# A Minibinder against a DUF2769 Domain Protein from Archaeoglobi

## The target and its site

The target is a DUF2769 domain-containing protein from an Archaeoglobi archaeon. DUF stands for "domain of unknown function", and the chain used here may be only one domain of the protein.

Target sequence: MRLEELRIEFAKPICICRSCPSYPKDGVAFCRAGKSEREVEKVYCICYRCWIYRTEGLEGEFFCIHGKAKEDIWDKIRKKRED

The site is built mostly from helices. Its greasy, aromatic part includes Leu3, Leu6, Phe10, Ile14, Trp51, Ile73, Trp74 and Ile77. Around these lie the basic residues Arg7, Arg54, Arg78, Lys80 and Arg81, with two acidic residues, Glu56 and Asp72, close by.

The binder is a 72-residue minibinder that meets this site with its first three helices and the loops beside them.

Starting design: SYMAMMLMYYDELYDELGPDGADAELEDALEDFTIEQLEFYLAMAKQEKNRSPKIKRIYDVLSRALNRKRAQ

This is the structural model for those sequences.
């Protein structure tokens, strides 16, 4: 299983996107799966409360608008080994 | 399980370096983790350590890393 597929499948069961006031209702785990295809009304972002965000060291907000997280803690430690 | 990302990383180290090298390299990488992250992964590993020798090794590494970070 590819790393990206694992990230998405792992995020889905613990995702809190459905509880977000800005939730666009066309997906879940936008931090891993990519941005929504719908226009998102910005109300408030709760991504920072998410276990995925906190435990995998995500940065940013409104992944439903901006797309998947660019880097997490696993990317950082892998980059160190590749250098 | 939430151990999947940790196991994937450790398996790569294990295949490359063997068990002792993998333990050392993982412990070094864990210096970049926060206390909250270490506590979370330690709790996850604890649930499965009795069923997997590889997860038992990861648990021991996580425990050492957490102890060191708390002492800083």

Nothing here was measured in a laboratory: the structures are predicted models, and each effect was called from a structure prediction model's own score for the interface. Each trial altered the reference, meaning the best design so far, and a variant became the new reference only if it was predicted to bind better.

## Trial 1: Glutamine at Glu12, asparagine at Phe33

This trial put glutamine in place of Glu12 and asparagine in place of Phe33. In helix 1, Glu12 formed a salt bridge with the target's Arg78. Phe33, in the loop before helix 3, packed against the target's Ile73, Trp74 and Ile77.

Bottom line on the pair: much poorer predicted binding, so the reference stayed. The model settled on no reliable placement, leaving no new contacts to read. Asparagine is polar and probably suits that greasy patch badly, but the two changes were not separated.

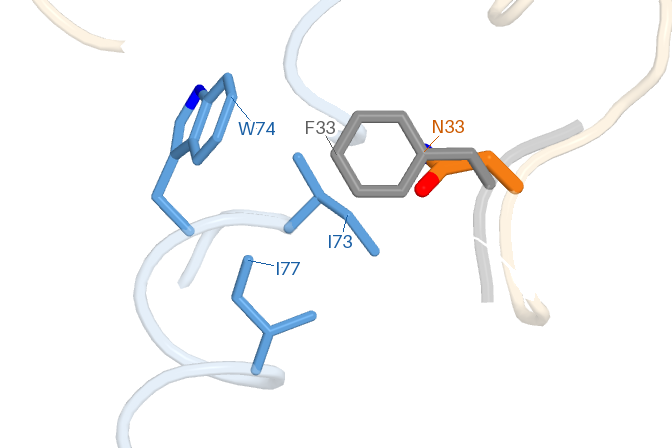
Asparagine (orange) in place of the binder's Phe33 (gray), laid onto the earlier design's pose near the target's Ile73, Trp74 and Ile77 (blue). The close-ups each come from a single predicted structure, whose polar contacts are dashed; some don't hold up in repeat predictions, and the text doesn't count them.

## Trial 2: Tyrosine at Met5, tryptophan at Phe33, serine at Tyr41

Here tyrosine replaced Met5, tryptophan replaced Phe33 and serine replaced Tyr41. Met5, in helix 1, touched the target's Leu3, Leu6, Arg7 and Trp74. Phe33 held its place against Ile73, Trp74 and Ile77, and Tyr41, in helix 3, packed on Trp74.

Given these three changes, the model expected binding that was greatly diminished. The reference was kept. No trustworthy pose emerged. One plausible factor is that serine is too small to replace a tyrosine ring against Trp74, though any of the three could be responsible.

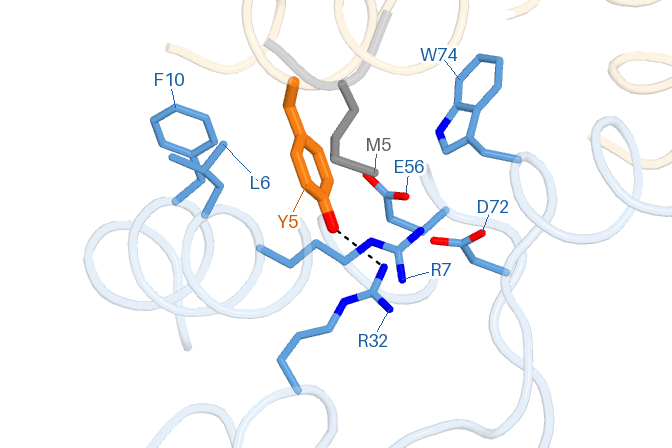
Tyrosine in place of the binder's Met5, with the target's Leu6, Arg7, Phe10, Asp72 and Trp74 among the residues drawn.

## Trial 3: Glutamine at Glu25, tyrosine at Phe33

Glutamine took the place of Glu25 and tyrosine that of Phe33. Glu25, in helix 2, formed a salt bridge with the target's Arg81, while Phe33 packed on Ile73, Trp74 and Ile77.

With the reference as the baseline, the pair sharply lowered predicted affinity for the target, and neither change was carried forward. The interface could not be placed with confidence. Glutamine has no charge to offer Arg81, and tyrosine brings a polar hydroxyl to a greasy patch; either may have contributed.

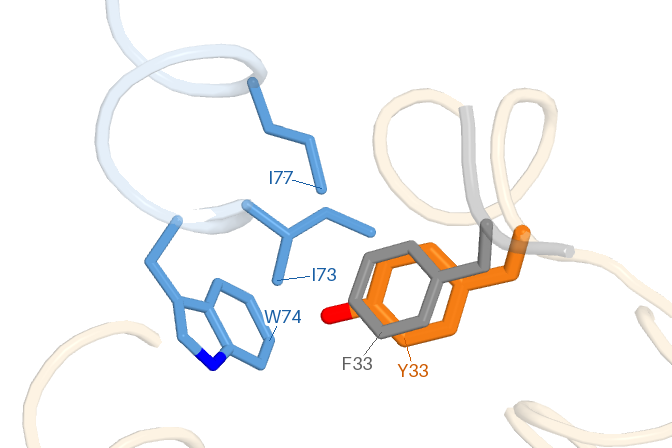
Tyrosine in place of the binder's Phe33, near the target's Ile73, Trp74 and Ile77.

## Trial 4: Serine at Ala29, glycine at Asp32, leucine at Tyr41

Serine replaced Ala29, glycine replaced Asp32 and leucine replaced Tyr41. In helix 2, Ala29 packed on the target's Ile77 and Asp32 formed a salt bridge with Lys80. Tyr41 packed on Trp74.

Bottom line on the trio: far poorer predicted binding, and the reference was unchanged. Again the model gave no dependable pose. Glycine removes the charge facing Lys80 and tends to loosen helices, a possible cause that this combination cannot isolate.

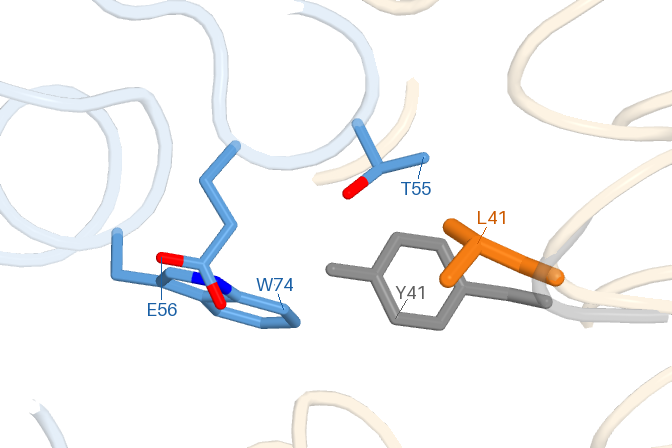
Leucine in place of the binder's Tyr41, laid onto the earlier design's pose near the target's Thr55, Glu56 and Trp74.

## Trial 5: Phenylalanine at Asp32

A single change put phenylalanine in place of Asp32, the helix 2 residue paired by charge with the target's Lys80.

Given phenylalanine here, the model expected binding that was essentially unaltered, so the reference stayed. The new ring packed on Ile77 and Lys80. Elsewhere, Tyr2 left Phe10, and Gln37 lost its hydrogen bond to the backbone of Thr55. Greasy contact with Ile77 may have made up for the lost salt bridge.

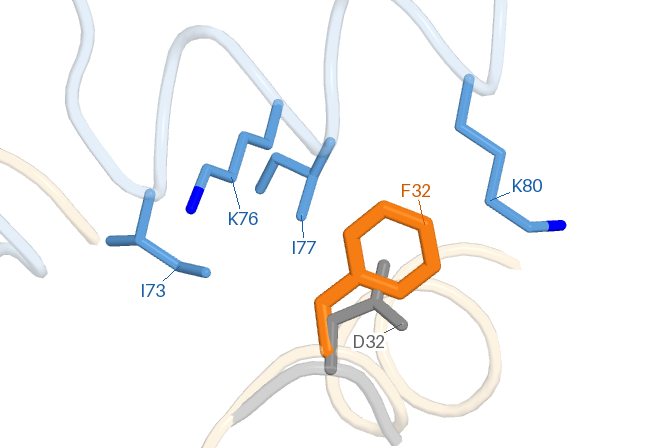
Phenylalanine in place of the binder's Asp32, near the target's Ile73, Lys76, Ile77 and Lys80.

## Trial 6: Phenylalanine at Tyr9, glycine at Phe40

Phenylalanine replaced Tyr9, and glycine replaced Phe40. Tyr9, in helix 1, packed on the target's Trp74, Ile77, Arg78 and Arg81. Phe40, in helix 3, packed on Thr55.

With the reference as the baseline, the pair raised predicted affinity for the target, and both changes were carried forward. Phe9 kept Trp74, Ile77 and Arg81 but gave up Arg78. Gly40 made only slight contact with Trp51, while Tyr2 and Tyr41 now packed on that tryptophan. Glycine's small size may have left them room, though the gain cannot be divided between the two changes.

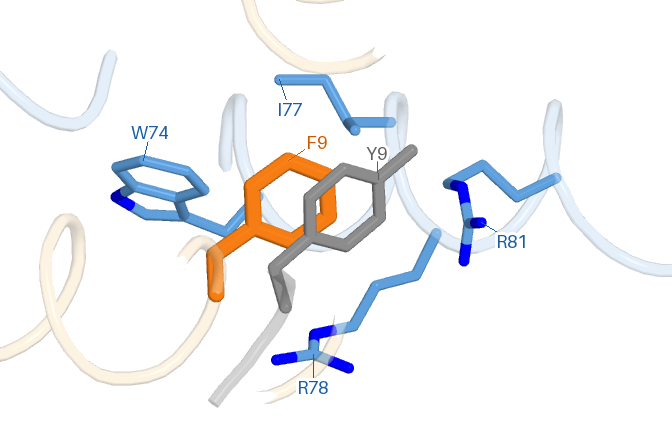
Phenylalanine in place of the binder's Tyr9, near the target's Trp74, Ile77, Arg78 and Arg81.

## Trial 7: Tryptophan at Ala4

Tryptophan took the place of Ala4, a small helix 1 residue that packed on the target's Phe10 in the new reference.

Bottom line on tryptophan at this position: predicted binding about the same, with no change of reference. The large ring reached Leu3, Leu6, Arg7 and Phe10. Meanwhile Met5 lost its contact with Phe10, and Tyr41 lost Trp51. Those losses may have offset the added surface.

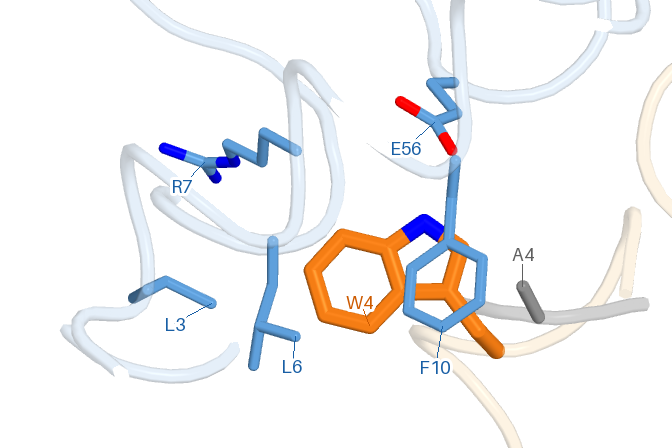
Tryptophan in place of the binder's Ala4, near the target's Leu3, Leu6, Arg7, Phe10 and Glu56.

## Trial 8: Glutamine at Glu12, histidine at Phe33

Glutamine again replaced Glu12, this time with histidine in place of Phe33. The old residues held a salt bridge with the target's Arg78 and the packing on Ile73, Trp74 and Ile77.

Given this pair, the model expected binding that was severely diminished, and the reference was retained. No reliable pose was found. Histidine keeps an aromatic ring but is more polar than phenylalanine, which may suit the patch poorly; the part played by glutamine remains unknown.

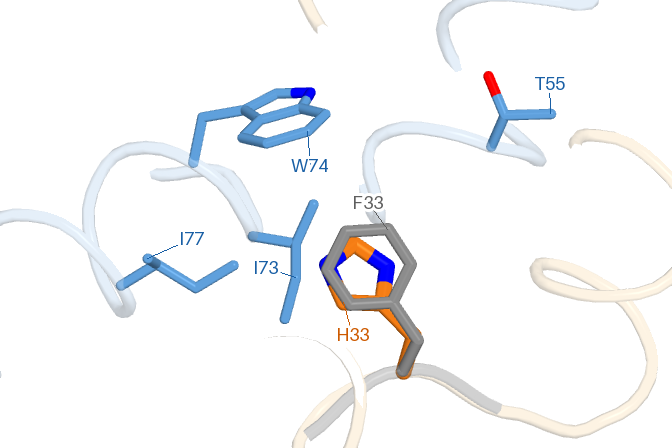
Histidine in place of the binder's Phe33, laid onto the earlier design's pose near the target's Thr55, Ile73, Trp74 and Ile77.

## Trial 9: Tryptophan at Ala4, isoleucine at Leu13

Tryptophan returned in place of Ala4, now with isoleucine in place of Leu13. Ala4 packed on the target's Phe10; Leu13, also in helix 1, only grazed Arg81.

With the reference as the baseline, the pair kept predicted affinity about level, so neither change was adopted. Trp4 touched only Phe10 this time, and Ile13 still grazed Arg81. Tyr41 gained a hydrogen bond to the backbone of Thr55 but lost Trp51, and Met5 lost Phe10. Gains and losses seem to have roughly cancelled.

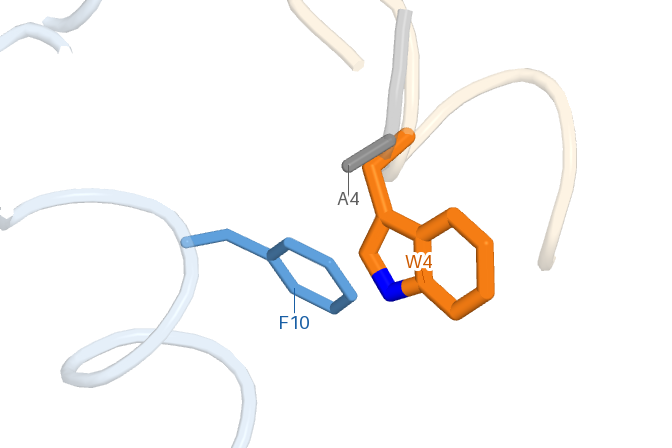
Tryptophan in place of the binder's Ala4, near the target's Phe10.

## Trial 10: Valine at Phe33

Valine alone replaced Phe33, the loop residue packed on the target's Ile73, Trp74 and Ile77.

Bottom line on valine here: much poorer predicted binding, and the reference stood. Val33 only skimmed Ile73 and Ile77, and the whole pose shifted. Phe9 gained Arg78, and Leu26 and Leu30 gained Trp74, but Tyr2 lost Trp51, Met5 lost Phe10 and Glu16 lost its salt bridge with Arg81. Valine is greasy but probably too small to fill the space.

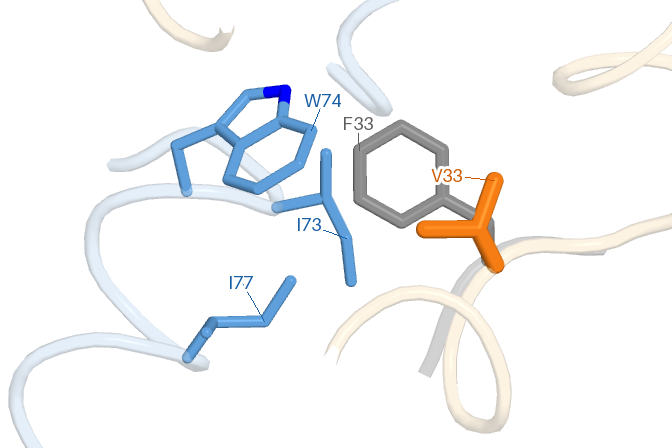
Valine in place of the binder's Phe33, near the target's Ile73, Trp74 and Ile77.

## Trial 11: Leucine at Glu12, alanine at Leu13, serine at Phe33

Leucine replaced Glu12, alanine replaced Leu13 and serine replaced Phe33. The first had a salt bridge with the target's Arg78, the second a faint touch on Arg81, and the third the packing on Ile73, Trp74 and Ile77.

Given these changes, the model expected binding that was drastically diminished. The reference remained in place. The pose was too uncertain to interpret. Serine is both small and polar, a likely handicap at position 33, but the trio leaves the blame undivided.

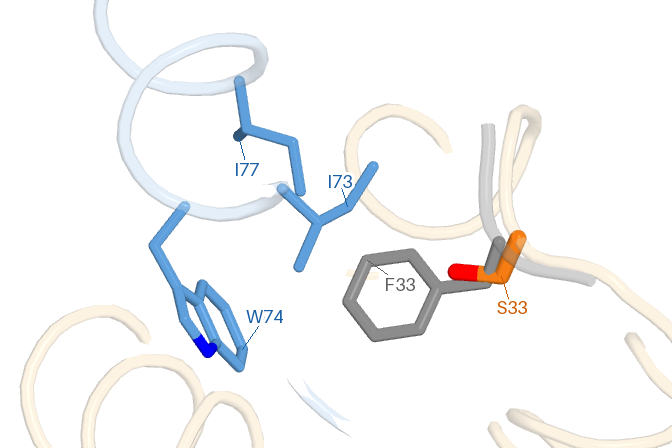
Serine in place of the binder's Phe33, laid onto the earlier design's pose near the target's Ile73, Trp74 and Ile77.

## Trial 12: Methionine at Tyr2

Methionine replaced Tyr2, which lies in the loop before helix 1. Tyr2 packed on the target's Ile14 and Trp51, and its backbone formed a hydrogen bond with Trp51.

With the reference as the baseline, methionine held predicted affinity about where it was, and Tyr2 was kept. Met2 preserved all of those contacts, and Tyr41 gained a hydrogen bond to the backbone of Thr55. Methionine is also large and greasy, which may be all this position needs.

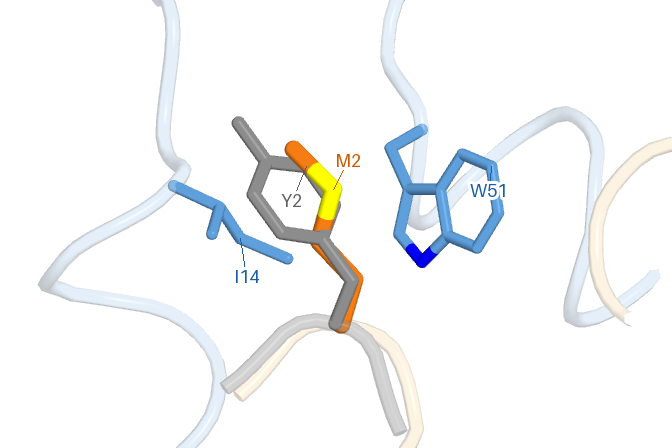
Methionine in place of the binder's Tyr2, near the target's Ile14 and Trp51.

## Trial 13: Tryptophan at Ala4, glutamate at Met5, asparagine at Asp60

Tryptophan replaced Ala4, glutamate replaced Met5 and asparagine replaced Asp60. Ala4 packed on the target's Phe10, and Met5 on Arg7, Phe10 and Trp74. Asp60, in helix 4, had no steady contact with the target.

Bottom line on the trio: improved predicted binding, and all three changes entered the reference. Trp4 packed on Leu3, Leu6, Arg7 and Phe10. Glu5 formed salt bridges with Arg7 and Arg78 and still packed on Trp74, although it sat near the like charges of Glu56 and Asp72. Tyr41 gained a hydrogen bond to Glu56 but lost Trp51; Met8 lost Leu3, and Glu12 lost its salt bridge with Arg78. Asn60 still touched nothing. Glutamate's attraction to two arginines may have helped, but only tryptophan had been tried alone, with little effect.

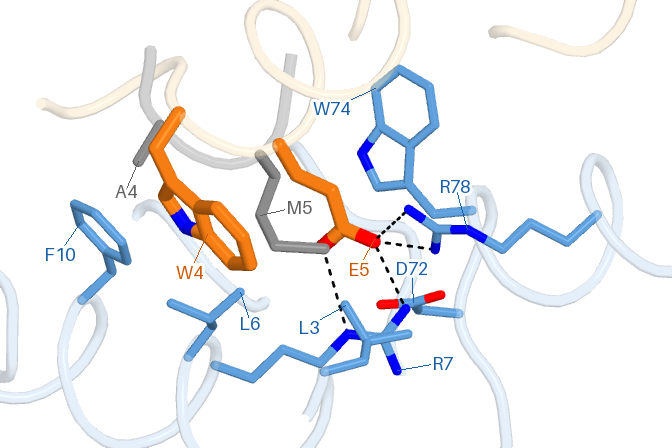
Glutamate in place of the binder's Met5 and tryptophan in place of Ala4, near the target's Leu3, Leu6, Arg7, Phe10, Asp72, Trp74 and Arg78.

## Trial 14: Isoleucine at Leu13

Isoleucine alone replaced Leu13, the helix 1 residue that brushed the target's Arg81.

Given isoleucine, the model expected binding that was virtually unaltered, and Leu13 stayed. The faint touch on Arg81 was the same as before. The two side chains are similar in size and greasiness, so little difference would be expected at the interface's edge.

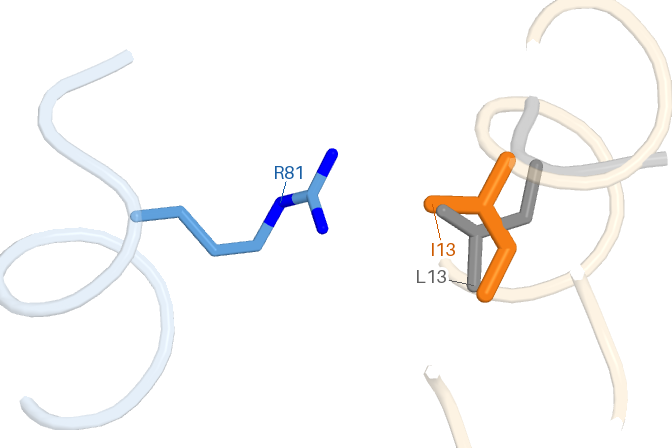
Isoleucine in place of the binder's Leu13, near the target's Arg81.

## Trial 15: Proline at Met44

Proline replaced Met44, a helix 3 residue that packed on the target's Trp51.

With the reference as the baseline, proline raised predicted affinity for the target, and it was carried forward. Pro44 itself only grazed Trp51. However, the backbone of Gly40 now formed a hydrogen bond with Trp51, and Tyr41 packed on both Trp51 and Glu56, while Gln37 lost its hydrogen bond to the backbone of Thr55. Removing the long methionine side chain may have freed Trp51 for these neighbors. Proline often disrupts helices, so this result should not be generalized to other helical positions.

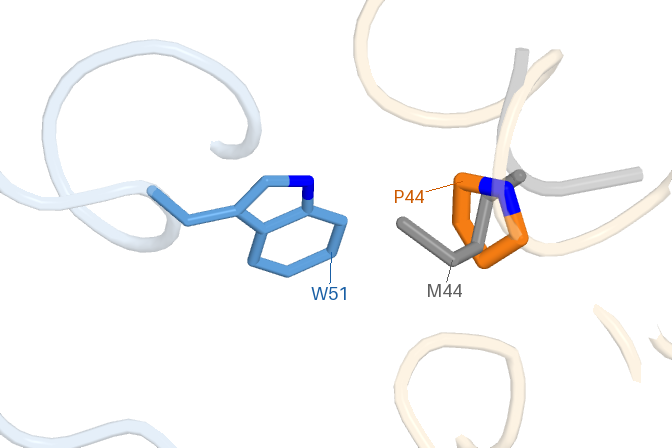
Proline in place of the binder's Met44, near the target's Trp51.

## Trial 16: Isoleucine at Phe33

Isoleucine alone replaced Phe33, which still packed on the target's Ile73, Trp74 and Ile77.

Bottom line on isoleucine here: far poorer predicted binding, with the reference unchanged. Ile33 touched the same three residues. Tyr2, however, moved from Trp51 to Phe10, Ala11 and Ile52, Glu5 lost its salt bridge with Arg78, and Gly40 lost its backbone hydrogen bond to Trp51. Isoleucine has no aromatic ring, which may matter beside Trp74, but the contacts at position 33 do not explain so large a drop.

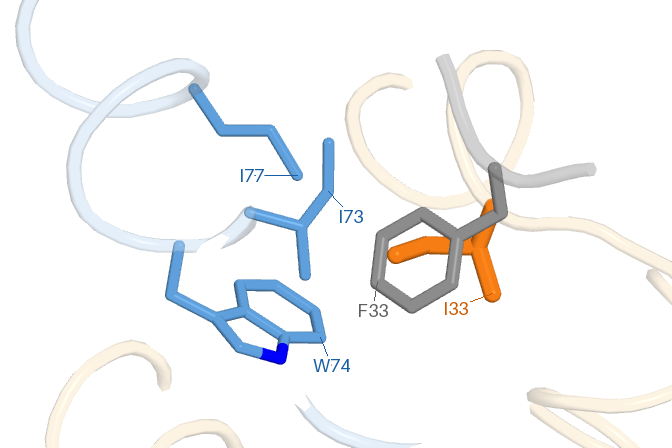
Isoleucine in place of the binder's Phe33, near the target's Ile73, Trp74 and Ile77.

## Trial 17: Glutamine at Tyr2, leucine at Phe9, methionine at Leu13

Glutamine replaced Tyr2, leucine replaced Phe9 and methionine replaced Leu13. Tyr2 packed on the target's Ile14 and Trp51, Phe9 on Trp74, Ile77 and Arg81, and Leu13 skimmed Arg81.

Given the trio, the model expected binding that was profoundly diminished, so none was adopted. The pose shifted, and all three new residues lost steady contact with the target. Glu25 also lost its salt bridge with Arg81, and Glu36 its packing on Arg54. Losing two aromatic rings may have weakened the hold, but no single change can be blamed.

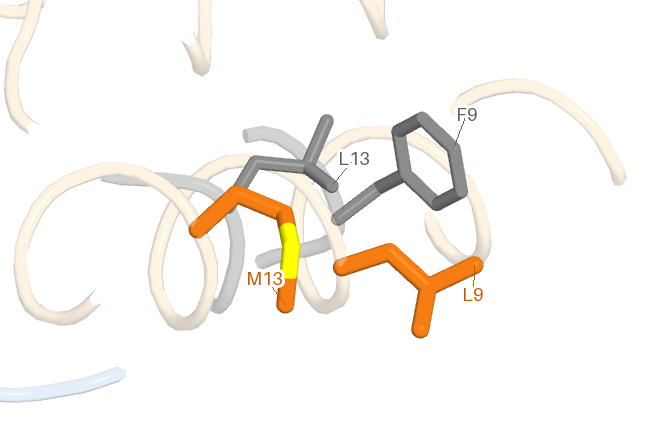
Leucine in place of the binder's Phe9 and methionine in place of Leu13, with the old binder laid onto the new pose and no target residue close enough to be drawn.

## Trial 18: Tyrosine at Phe33, arginine at Glu36, aspartate at Tyr41

Tyrosine replaced Phe33, arginine replaced Glu36 and aspartate replaced Tyr41. Phe33 packed on the target's Ile73, Trp74 and Ile77. Glu36, in helix 3, packed on Arg54 and formed a salt bridge with it. Tyr41 packed on Trp51, Thr55, Glu56 and Trp74, with hydrogen bonds to Glu56 and Trp74.

With the reference as the baseline, the trio severely lowered predicted affinity for the target, and the reference held. No confident placement resulted. Two reversals of charge fit may have hurt: arginine facing Arg54, and aspartate near Glu56.

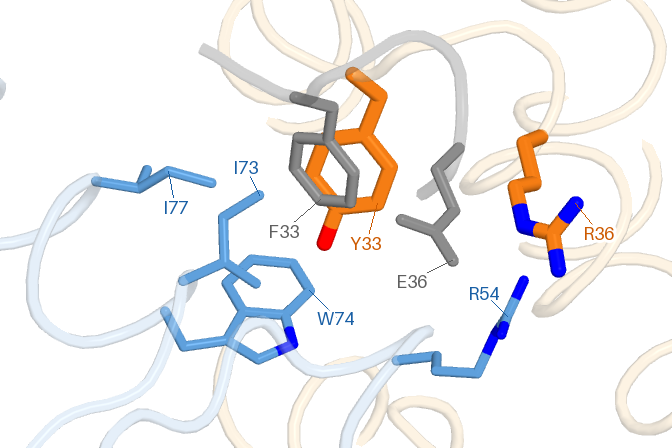
Tyrosine in place of the binder's Phe33 and arginine in place of Glu36, near the target's Arg54, Ile73, Trp74 and Ile77.

## Trial 19: Valine at Glu25, leucine at Tyr41

Valine replaced Glu25, which formed a salt bridge with the target's Arg81. Leucine replaced Tyr41, with its packing on Trp51, Thr55, Glu56 and Trp74 and its hydrogen bonds to Glu56 and Trp74.

Bottom line on the pair: much poorer predicted binding, and the reference was kept. The model offered no pose firm enough to read. Valine cannot form a salt bridge, and leucine cannot hydrogen-bond through its side chain, so both swaps probably gave something up; their shares are unknown.

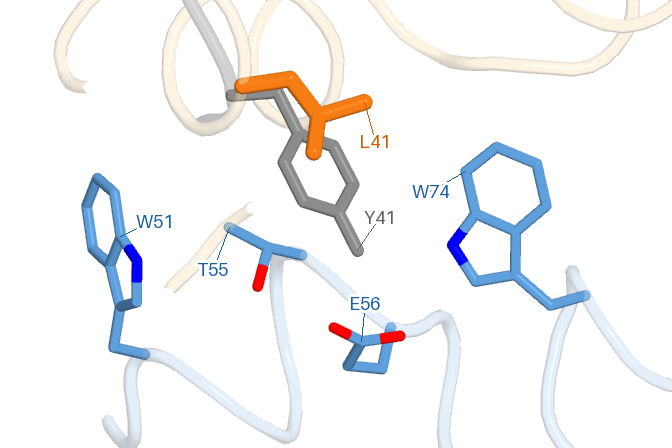
Leucine in place of the binder's Tyr41, near the target's Trp51, Thr55, Glu56 and Trp74.

## The final design

The best design was the one reached with proline at position 44. It also carried Trp4, Glu5, Phe9, Gly40 and Asn60, and its predicted binding was far better than that of the starting design.

Final design: SYMWEMLMFYDELYDELGPDGADAELEDALEDFTIEQLEGYLAPAKQEKNRSPKIKRIYNVLSRALNRKRAQ

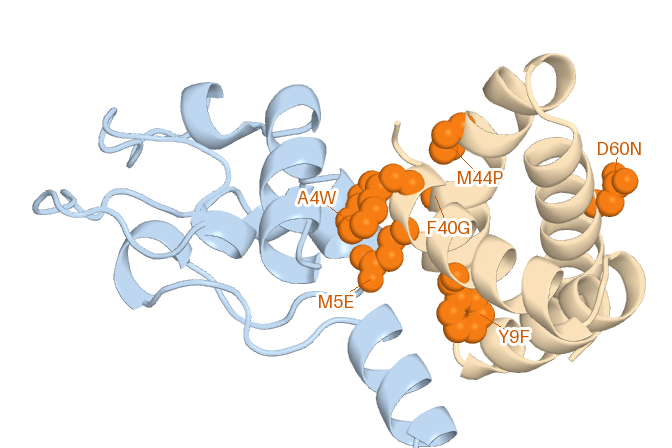
The whole final complex, with the target in pale blue, the binder in pale orange and the side chains that differ from the start shown as orange spheres.

## What this target wants from a binder

The predictions favor phenylalanine at position 33, set against the target's Ile73, Trp74 and Ile77. Valine and isoleucine each failed there alone, so greasiness by itself was not enough. Tryptophan, tyrosine, histidine, asparagine and serine also fared badly, but always alongside other changes.

Tyrosine looks well suited to position 41, where it can both pack on Trp51 and Trp74 and form hydrogen bonds. Serine, leucine and aspartate all appeared there in losing combinations, so the case is suggestive. Position 2 accepted tyrosine or methionine against Ile14 and Trp51; glutamine appeared only in a losing trio. Phenylalanine at position 9 belonged to a winning pair, and leucine there to a losing trio.

Near Trp51, the predictions favor slim residues in helix 3. Proline at 44 helped on its own, whereas glycine at 40 was tested only with Phe9.

The target's basic rim calls for acidic partners: Glu5 for Arg7 and Arg78, Glu25 for Arg81, and Glu36 for Arg54. None of these was tested alone, and Glu5 also pays for its closeness to Glu56 and Asp72. Not every charge seems essential, since phenylalanine at position 32 did about as well as aspartate.

Some positions are forgiving. Tryptophan at 4 gained contacts but was neutral by itself, and isoleucine at 13 made little difference. What to avoid, on this evidence, is any substitute for Phe33 and, more tentatively, the loss of Tyr41 or of acidic groups facing the arginines.